# Fitting an antibody to arsenate reductase

The surface of arsenate reductase covered by this antibody Fv centred on a helix, with a strand and several loops alongside. It offered both small hydrophobic patches and positively charged arginine and lysine side chains. Every structure and binding outcome described here was computed, not measured.

Target sequence: MSAKIYHNTRCSKSRATVAILEQNDVDFEVVNYLVEPPSEIELKDILKDLGISARELMRKGETKYKELGLSDKSLSEKELISAMLEFPILIERPIVRTEKGVAIGRPPENINAII

Starting antibody: VH: EVQLVESGGGLVQPGGSLRLSCAASGFTLNGRLINWVRQAPGKGLEWVGEIDYAKTFSTTHYAESVKGRFTISRDDSKNSLYLQMNSLKTEDTAVYYCAREPLDAGLAPLFNDGMDPWGQGTTVTVSS VL: DIVMTQTPLSLSVTPGQPASISCKSSQSLVEGDDDGYLNWVLQKPGQSPQRLIYEVSNRDSGVPDRFSGSGSGTDFTLKISRVEAEDVGVYYCMQVKETSTFGQGTKLEIK

Structure prediction before any mutation:
Amino acid sequence: MSAKIYHNTRCSKSRATVAILEQNDVDFEVVNYLVEPPSEIELKDILKDLGISARELMRKGETKYKELGLSDKSLSEKELISAMLEFPILIERPIVRTEKGVAIGRPPENINAII
Amino acid sequence: EVQLVESGGGLVQPGGSLRLSCAASGFTLNGRLINWVRQAPGKGLEWVGEIDYAKTFSTTHYAESVKGRFTISRDDSKNSLYLQMNSLKTEDTAVYYCAREPLDAGLAPLFNDGMDPWGQGTTVTVSS
Amino acid sequence: DIVMTQTPLSLSVTPGQPASISCKSSQSLVEGDDDGYLNWVLQKPGQSPQRLIYEVSNRDSGVPDRFSGSGSGTDFTLKISRVEAEDVGVYYCMQVKETSTFGQGTKLEIK
Repeated sequence: MSAKIYHNTRCSKSRATVAILEQNDVDFEVVNYLVEPPSEIELKDILKDLGISARELMRKGETKYKELGLSDKSLSEKELISAMLEFPILIERPIVRTEKGVAIGRPPENINAII
Repeated sequence: EVQLVESGGGLVQPGGSLRLSCAASGFTLNGRLINWVRQAPGKGLEWVGEIDYAKTFSTTHYAESVKGRFTISRDDSKNSLYLQMNSLKTEDTAVYYCAREPLDAGLAPLFNDGMDPWGQGTTVTVSS
Repeated sequence: DIVMTQTPLSLSVTPGQPASISCKSSQSLVEGDDDGYLNWVLQKPGQSPQRLIYEVSNRDSGVPDRFSGSGSGTDFTLKISRVEAEDVGVYYCMQVKETSTFGQGTKLEIK
């Protein structure tokens, strides 16, 4: 089984999720999404497979979220996706994709459903 | 067991070069943040630099005091990192530690490391 | 760069009494959910540093519950409810939000 993890090494939950992948001998690719953000297509696929809206994937406590006024409910799904692509710090982490699905490792044990 | 082991310290003259090694055992470096931290004699801890380690891509950052002189590199075949130190100054005299992920969230039991999260360090002395 | 300021720089405590160490950052280390970018590190005499507290308030494995961390924004505190002889050493706060920066250290001694 192979996996992709959208990873932030400064985030303890992201690191704990890597540890779970290692303990289960899952082969995984690390994506440093802050440097190499997902494509628009990949982000849309993530949202679809998680079954959530763009705003539900956003880190609402980030300073950038407030600076950009992203709480404004009149903003479209497209505008929120564009904000995450331009400012990847807005994207919740970690996100794990496997052949079984997509999960957010919050708590890290959530990924057990897809490995 | 989970370990990071520093080596390569020694005596060097000002202006010289030295390469420190940080060898990982019991875990892979992939997906880890590894720091170099130093401590001059009788002084506090000073962050030197970091590598955000990934199999195919890694990102490095350095303290201003060493930027342009120090370089962190990796050797995946040995599960190791290096700190290349050039243009050494007497102020670089210190014990150098490599330490994994200062934000590692208490997953020590998962790694069964029983651990000192920092190695023993390696001593660099820069003097004429 | 995020500057970390510790107070006091030295602390002498009677065994069994509480101790408190303050750490201030030049920028907020807490973003609006529960991610805090503040660690506490202890270096015992003659030993390598070891992490005590991560994400502001979470004790590392094996750290006694007499150690507690708290704070938010730019102000953080490490408390030892009852100091023991084994607690001597230098305590550092460490920000890990943008690169990493240590405070100056607080030397804890037994009176």

Numbering runs sequentially along each chain, not by an antibody scheme. Antibody residues are marked heavy or light, and unmarked residues belong to the target. Each design was made from and compared with the reference, the best design so far, initially the starting antibody.

## Design 1: heavy F111H/light T99A

Heavy F111 in CDR-H3 rested against target A19, while light T99 in CDR-L3 made a backbone hydrogen bond to R10. Replacing both brought a predicted loss. The new residues only grazed the target, and light D34 lost its salt bridge with K13. Polar histidine may have suited the methyl group of A19 poorly, though neither edit was tested alone.

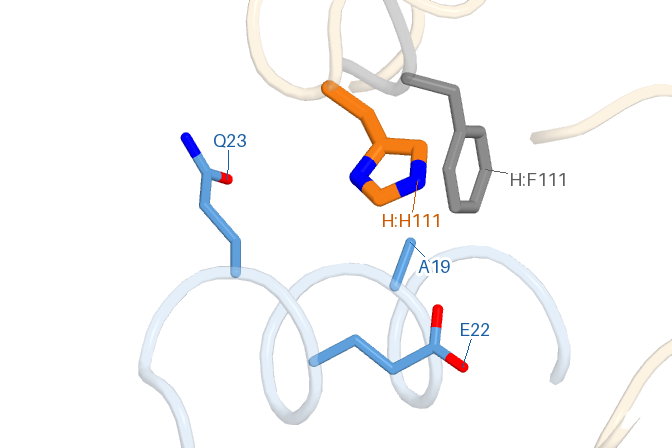
Heavy F111H beside A19, E22 and Q23, with the old side chain gray, the new one orange and target residues blue. The close-ups each come from a single predicted structure, whose polar contacts are dashed; the text goes by what most predictions agree on, which may be fewer bonds.

## Design 2: heavy L33W/light G32S

In CDR-H1, heavy L33 lay against T9 and R10; in CDR-L1, light G32 brushed G61. This design scored below the reference. The model could not place it reliably, so its contacts were unknown. Tryptophan may have been too bulky for the space leucine occupied.

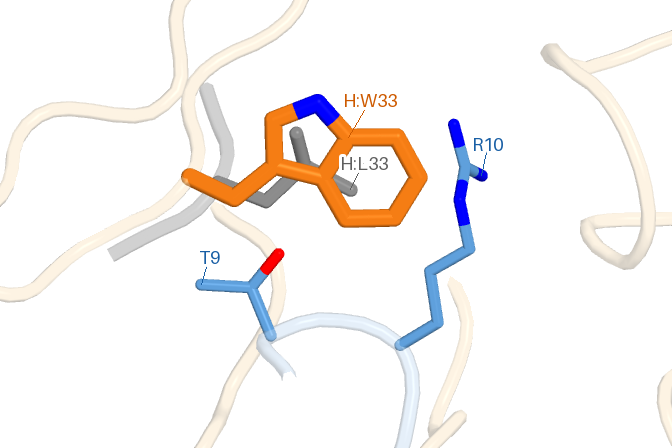
Heavy L33W near T9 and R10, with the variant laid onto the reference pose.

## Design 3: heavy L33Y/light T99Q

Tyrosine now replaced heavy L33 beside T9 and R10, and glutamine replaced light T99, whose backbone bonded to R10. Predicted binding was greatly reduced. Again no trustworthy arrangement emerged. Both results suggested little room for a ring at heavy position 33, although each involved a second edit.

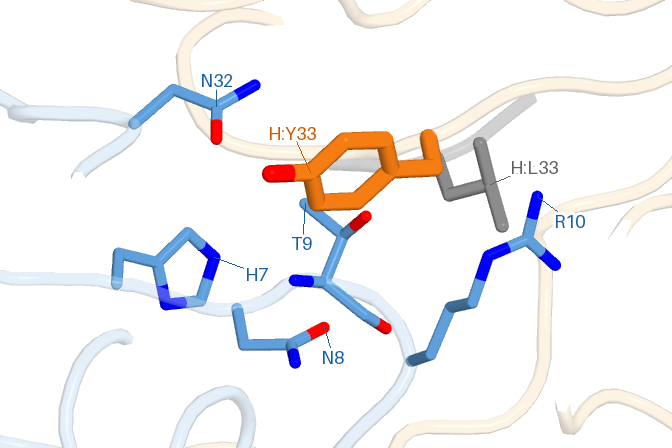
Heavy L33Y, superimposed on the reference pose, with H7, N8, T9, R10 and N32.

## Design 4: heavy A54V/heavy D104Y

Heavy A54 in CDR-H2 scarcely reached V30, and heavy D104 in CDR-H3 only skimmed R15. The edited antibody was more likely to bind, by the model, and became the reference.

The valine settled against V18, F28 and V30, and the tyrosine against S12, K13 and P108. The pose shifted: heavy N30 replaced heavy T28 and heavy R32 as the partner of E22, and heavy D52 gained a hydrogen bond to H7. Burying more surface probably helped, but the credit could not be divided between the edits.

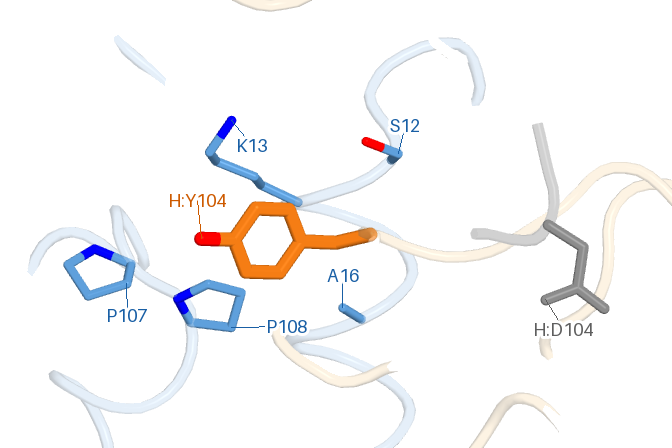
Heavy D104Y among S12, K13, A16, P107 and P108, with the old antibody laid onto the new pose.

## Design 5: light Y37Q/light E55Q

Light Y37 in CDR-L1 hydrogen-bonded to R93, as did light E55 in CDR-L2 to S12. Changing both to glutamine caused a large predicted loss. Neither replacement held a lasting contact. Glutamine can form hydrogen bonds, but these sites may have needed tyrosine's reach or glutamate's charge.

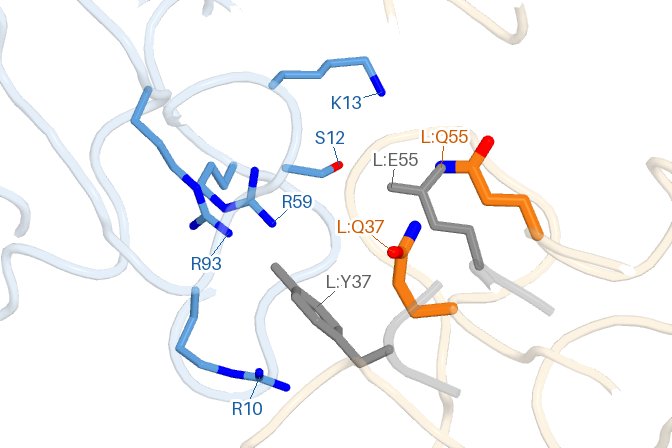
Light Y37Q/light E55Q with R10, S12, K13, R59 and R93.

## Design 6: heavy G106A/light D33R

Heavy G106 in CDR-H3 lightly touched E109, whereas light D33 in CDR-L1 had no consistent partner. The pair of edits was predicted to be harmful. Neither new residue engaged the target, so direct contacts explained little. Alanine might have restricted the loop, or arginine weakened its chain's attraction to a basic surface.

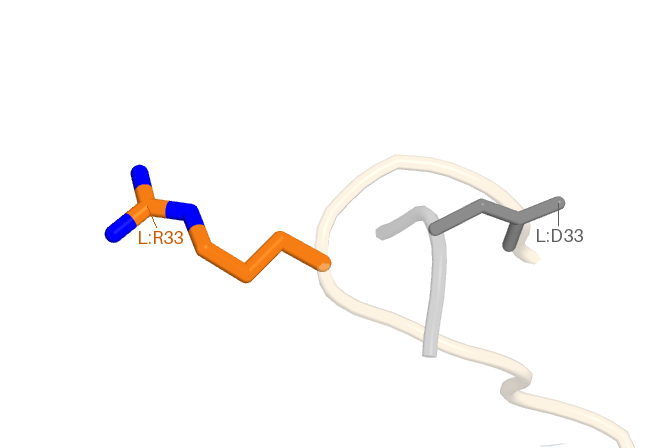
Light D33R, with the old antibody laid onto the new pose and no target residue close enough to draw.

## Design 7: light Y37W/light E98Y

These edits replaced light Y37, the hydrogen-bond partner of R93, and light E98, a CDR-L3 residue at the fringe of R10. The model judged the result less likely to bind. Tryptophan made only glancing contact with R10, R59 and R93, and the new tyrosine merely brushed R10. A larger ring apparently could not substitute for the hydroxyl of light Y37.

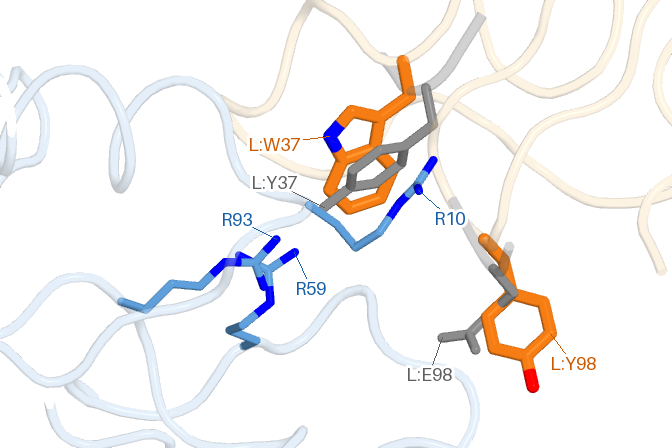
Light Y37W/light E98Y near R10, R59 and R93.

## Design 8: heavy F57L/heavy F111V

Heavy F57 in CDR-H2 covered V30 and N32, while heavy F111 now spanned A19, I20 and Q23. Shrinking both was predicted to be harmless, but with no clear gain the reference was kept. Leucine retained both partners and valine retained A19, suggesting that smaller hydrophobic side chains sufficed at these positions.

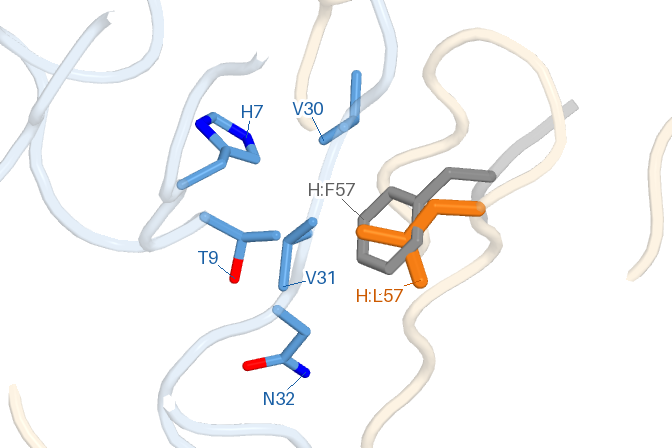
Heavy F57L alongside H7, T9, V30, V31 and N32.

## Design 9: heavy Y104F/heavy L107T

Within CDR-H3, heavy Y104 lay on S12, K13 and P108, and heavy L107 on A16, I20, P108 and E109. Editing them reduced predicted binding. Phenylalanine only skimmed A16 and P108, and threonine made no stable contact. The short, polar threonine was probably a poor cover for this largely hydrophobic patch, and the missing tyrosine hydroxyl may also have mattered.

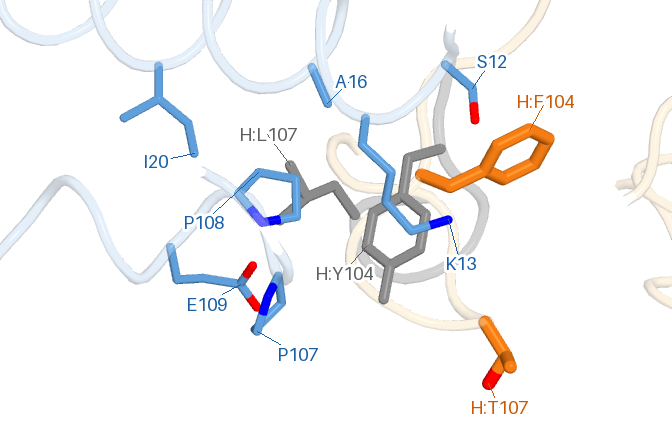
Heavy Y104F/heavy L107T with S12, K13, A16, I20, P107, P108 and E109.

## Design 10: heavy P102Y/heavy Y104F

The backbone of heavy P102 in CDR-H3 hydrogen-bonded to R15, while heavy Y104 covered S12, K13 and P108. Their replacement scored below the reference. Neither new ring stayed on the target, and heavy N30 lost its bond to E22. Proline's rigidity may have held the loop in shape, although heavy Y104F, shared with the previous design, was also a suspect.

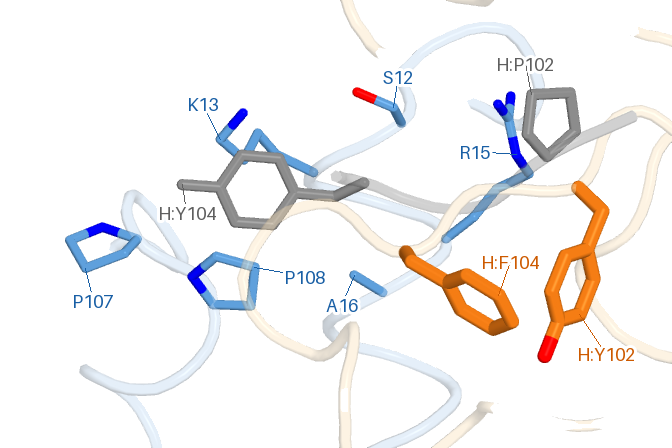
Heavy P102Y/heavy Y104F near S12, K13, R15, A16, P107 and P108.

## Design 11: heavy E50R/light D33L

Heavy E50 in CDR-H2 formed a salt bridge with R10; light D33 had no regular contact. The outcome was a predicted loss. Neither replacement found a partner, and the backbone bond from light T99 to R10 also disappeared. Reversing the charge opposite R10 was the likeliest cause.

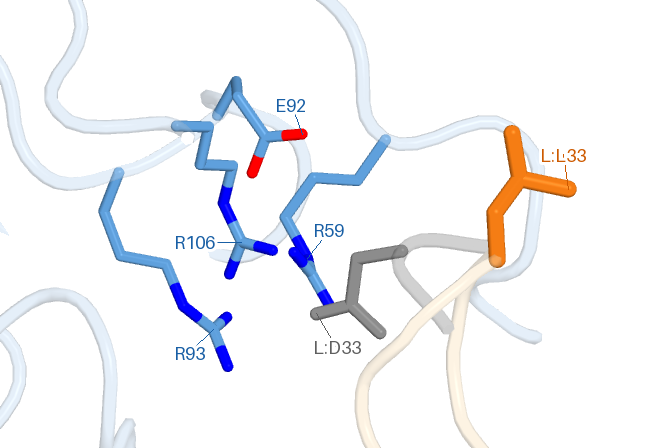
Light D33L with R59, E92, R93 and R106.

## Design 12: heavy D52G/light S100D

Heavy D52 in CDR-H2 hydrogen-bonded to H7 and leaned on T9, and light S100 in CDR-L3 hydrogen-bonded to R10. Predicted binding improved, and both edits were carried into the new reference.

The glycine and aspartate made only faint contact with T9 and R10, respectively. Heavy T59 gained a hydrogen bond to T9, but light V96 and light T99 lost their backbone bonds to R10. These contacts did not explain the gain. Possibly it helped to remove a charge from a close-packed spot, or to add an acid near R10.

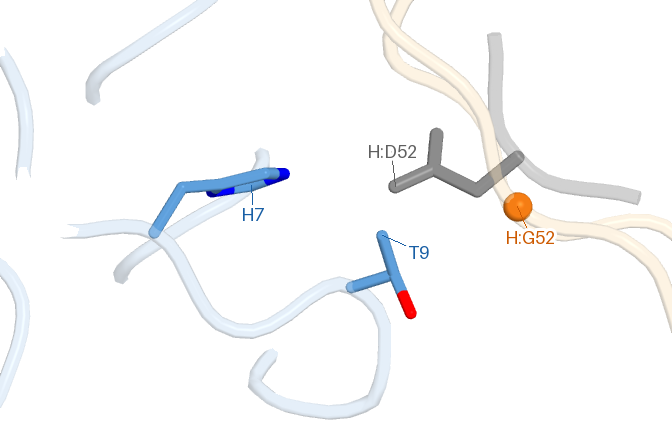
Heavy D52G beside H7 and T9.

## Design 13: heavy G52T/light D34Y

Heavy G52 hardly reached T9, while light D34 in CDR-L1 now formed salt bridges with R59 and R106. By the model, this design was much less likely to bind. Threonine pressed against T9, but tyrosine only grazed K13. Light D35 also lost its bridge to K13, and light Y37 its bond to R93. Disrupting this polar network probably outweighed the contacts gained elsewhere.

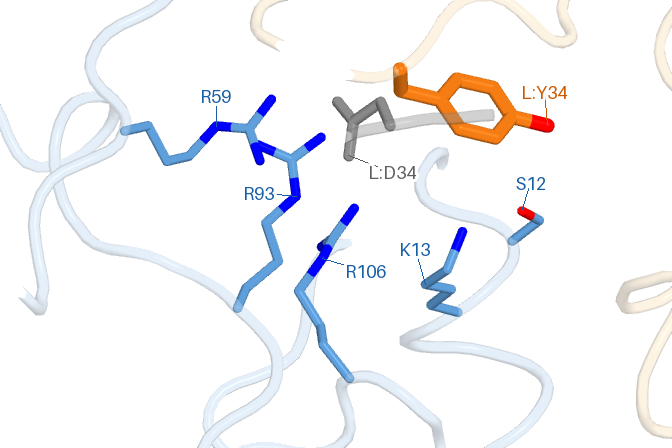
Light D34Y among S12, K13, R59, R93 and R106.

## Design 14: heavy E50R/light T99I

Heavy E50 lay against R10 and formed a salt bridge with it, whereas light T99 now touched it only lightly. The design scored far below the reference. Isoleucine made no persistent contact, and the new arginine placed its positive charge close to R10. Attraction had presumably become repulsion, supporting the need for an acid at heavy position 50.

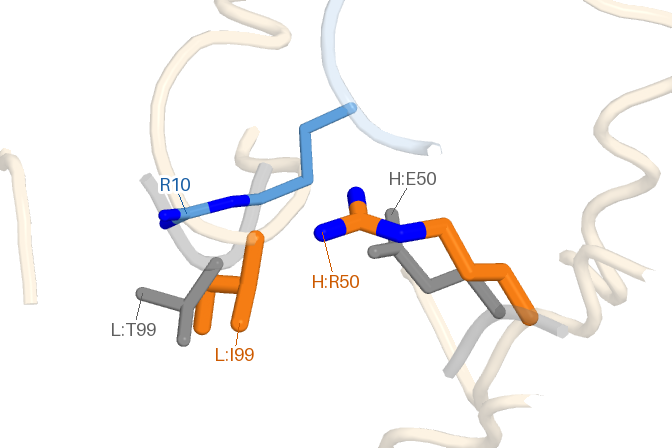
Heavy E50R/light T99I around R10.

## Design 15: heavy G52Y/light V96I

Heavy G52 had only its marginal contact with T9, and light V96 in CDR-L3 no longer engaged the target. These edits produced a predicted gain, and the design became the reference.

Tyrosine hydrogen-bonded to H7 and fitted against H7, T9 and R15, while isoleucine just brushed R10. Heavy L107 picked up A16, though heavy V54 let go of V30. The tyrosine seemed the likelier contributor, since it restored the bond once made by aspartate and added a broad, uncharged surface, but it was not tested alone.

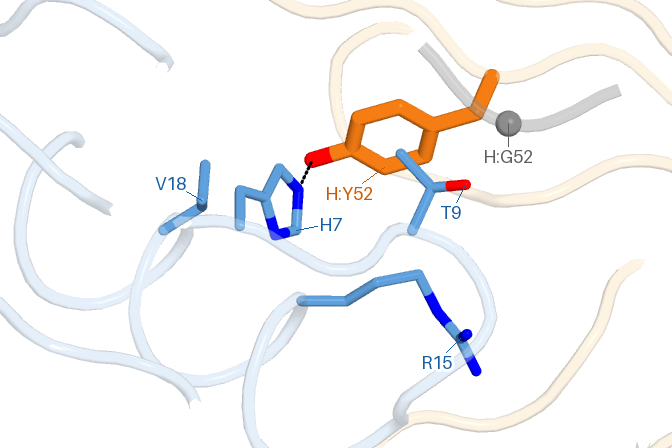
Heavy G52Y with H7, T9, R15 and V18.

## Design 16: heavy G31T/heavy V54I

Heavy G31 in CDR-H1 sat at the edge of R15, and heavy V54 nestled against V18 and F28. Enlarging both was predicted to be very harmful. Threonine met E22, and isoleucine contacted V18 and V30 but not F28. Elsewhere, heavy F57 lost T9 and light E55 lost its bond to S12. The added bulk may have nudged the antibody out of register, or the loop may have needed glycine's flexibility.

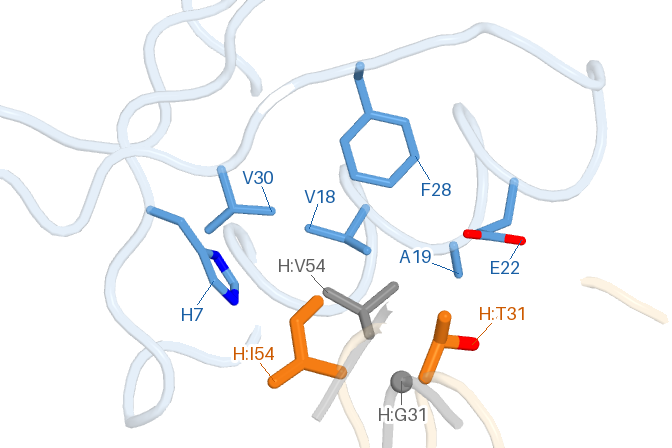
Heavy G31T/heavy V54I near H7, V18, A19, E22, F28 and V30.

## The final antibody

Design 15 was the best overall. It carried heavy D52Y/A54V/D104Y and light V96I/S100D, scored far above the starting antibody, and had a confidently predicted interface.

Final sequence: VH: EVQLVESGGGLVQPGGSLRLSCAASGFTLNGRLINWVRQAPGKGLEWVGEIYYVKTFSTTHYAESVKGRFTISRDDSKNSLYLQMNSLKTEDTAVYYCAREPLYAGLAPLFNDGMDPWGQGTTVTVSS VL: DIVMTQTPLSLSVTPGQPASISCKSSQSLVEGDDDGYLNWVLQKPGQSPQRLIYEVSNRDSGVPDRFSGSGSGTDFTLKISRVEAEDVGVYYCMQIKETDTFGQGTKLEIK

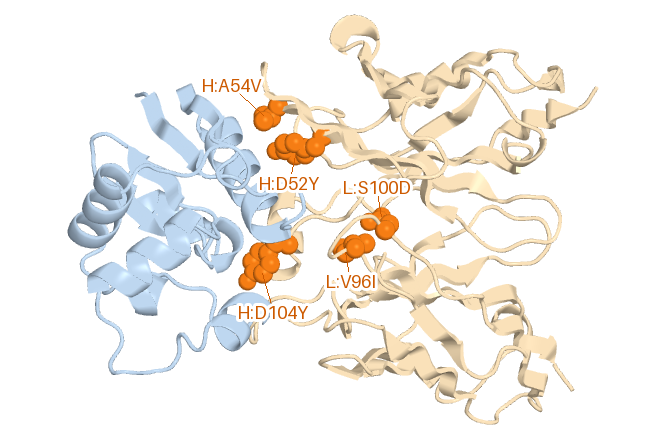
The whole final complex, with the target pale blue, the antibody pale orange and side chains that differ from the start as orange spheres.

## What this target wants from a binder

The predictions favored acids facing the target's basic residues: heavy E50 at R10, and light E31, light D34 and light D35 across K13, R59 and R106. Beside them, light Y37 and light E55 supplied hydrogen bonds to R93 and S12.

On the heavy chain, they favored well-fitted, uncharged side chains. Tyrosine suited heavy position 52, against H7, T9 and R15, and heavy position 104, against S12, K13 and P108. Heavy V54 covered V18 and F28, heavy L107 covered A16, I20 and P108, and heavy P102 presented its backbone to R15. Heavy positions 57 and 111 tolerated smaller hydrophobic residues.

The predictions argued against a positive charge at heavy position 50, large rings at heavy position 33, extra bulk at heavy G31 and heavy V54 together, a short polar residue at heavy position 107, and replacing light D34 or light Y37. Because every design changed two residues, each single-position preference remained an inference.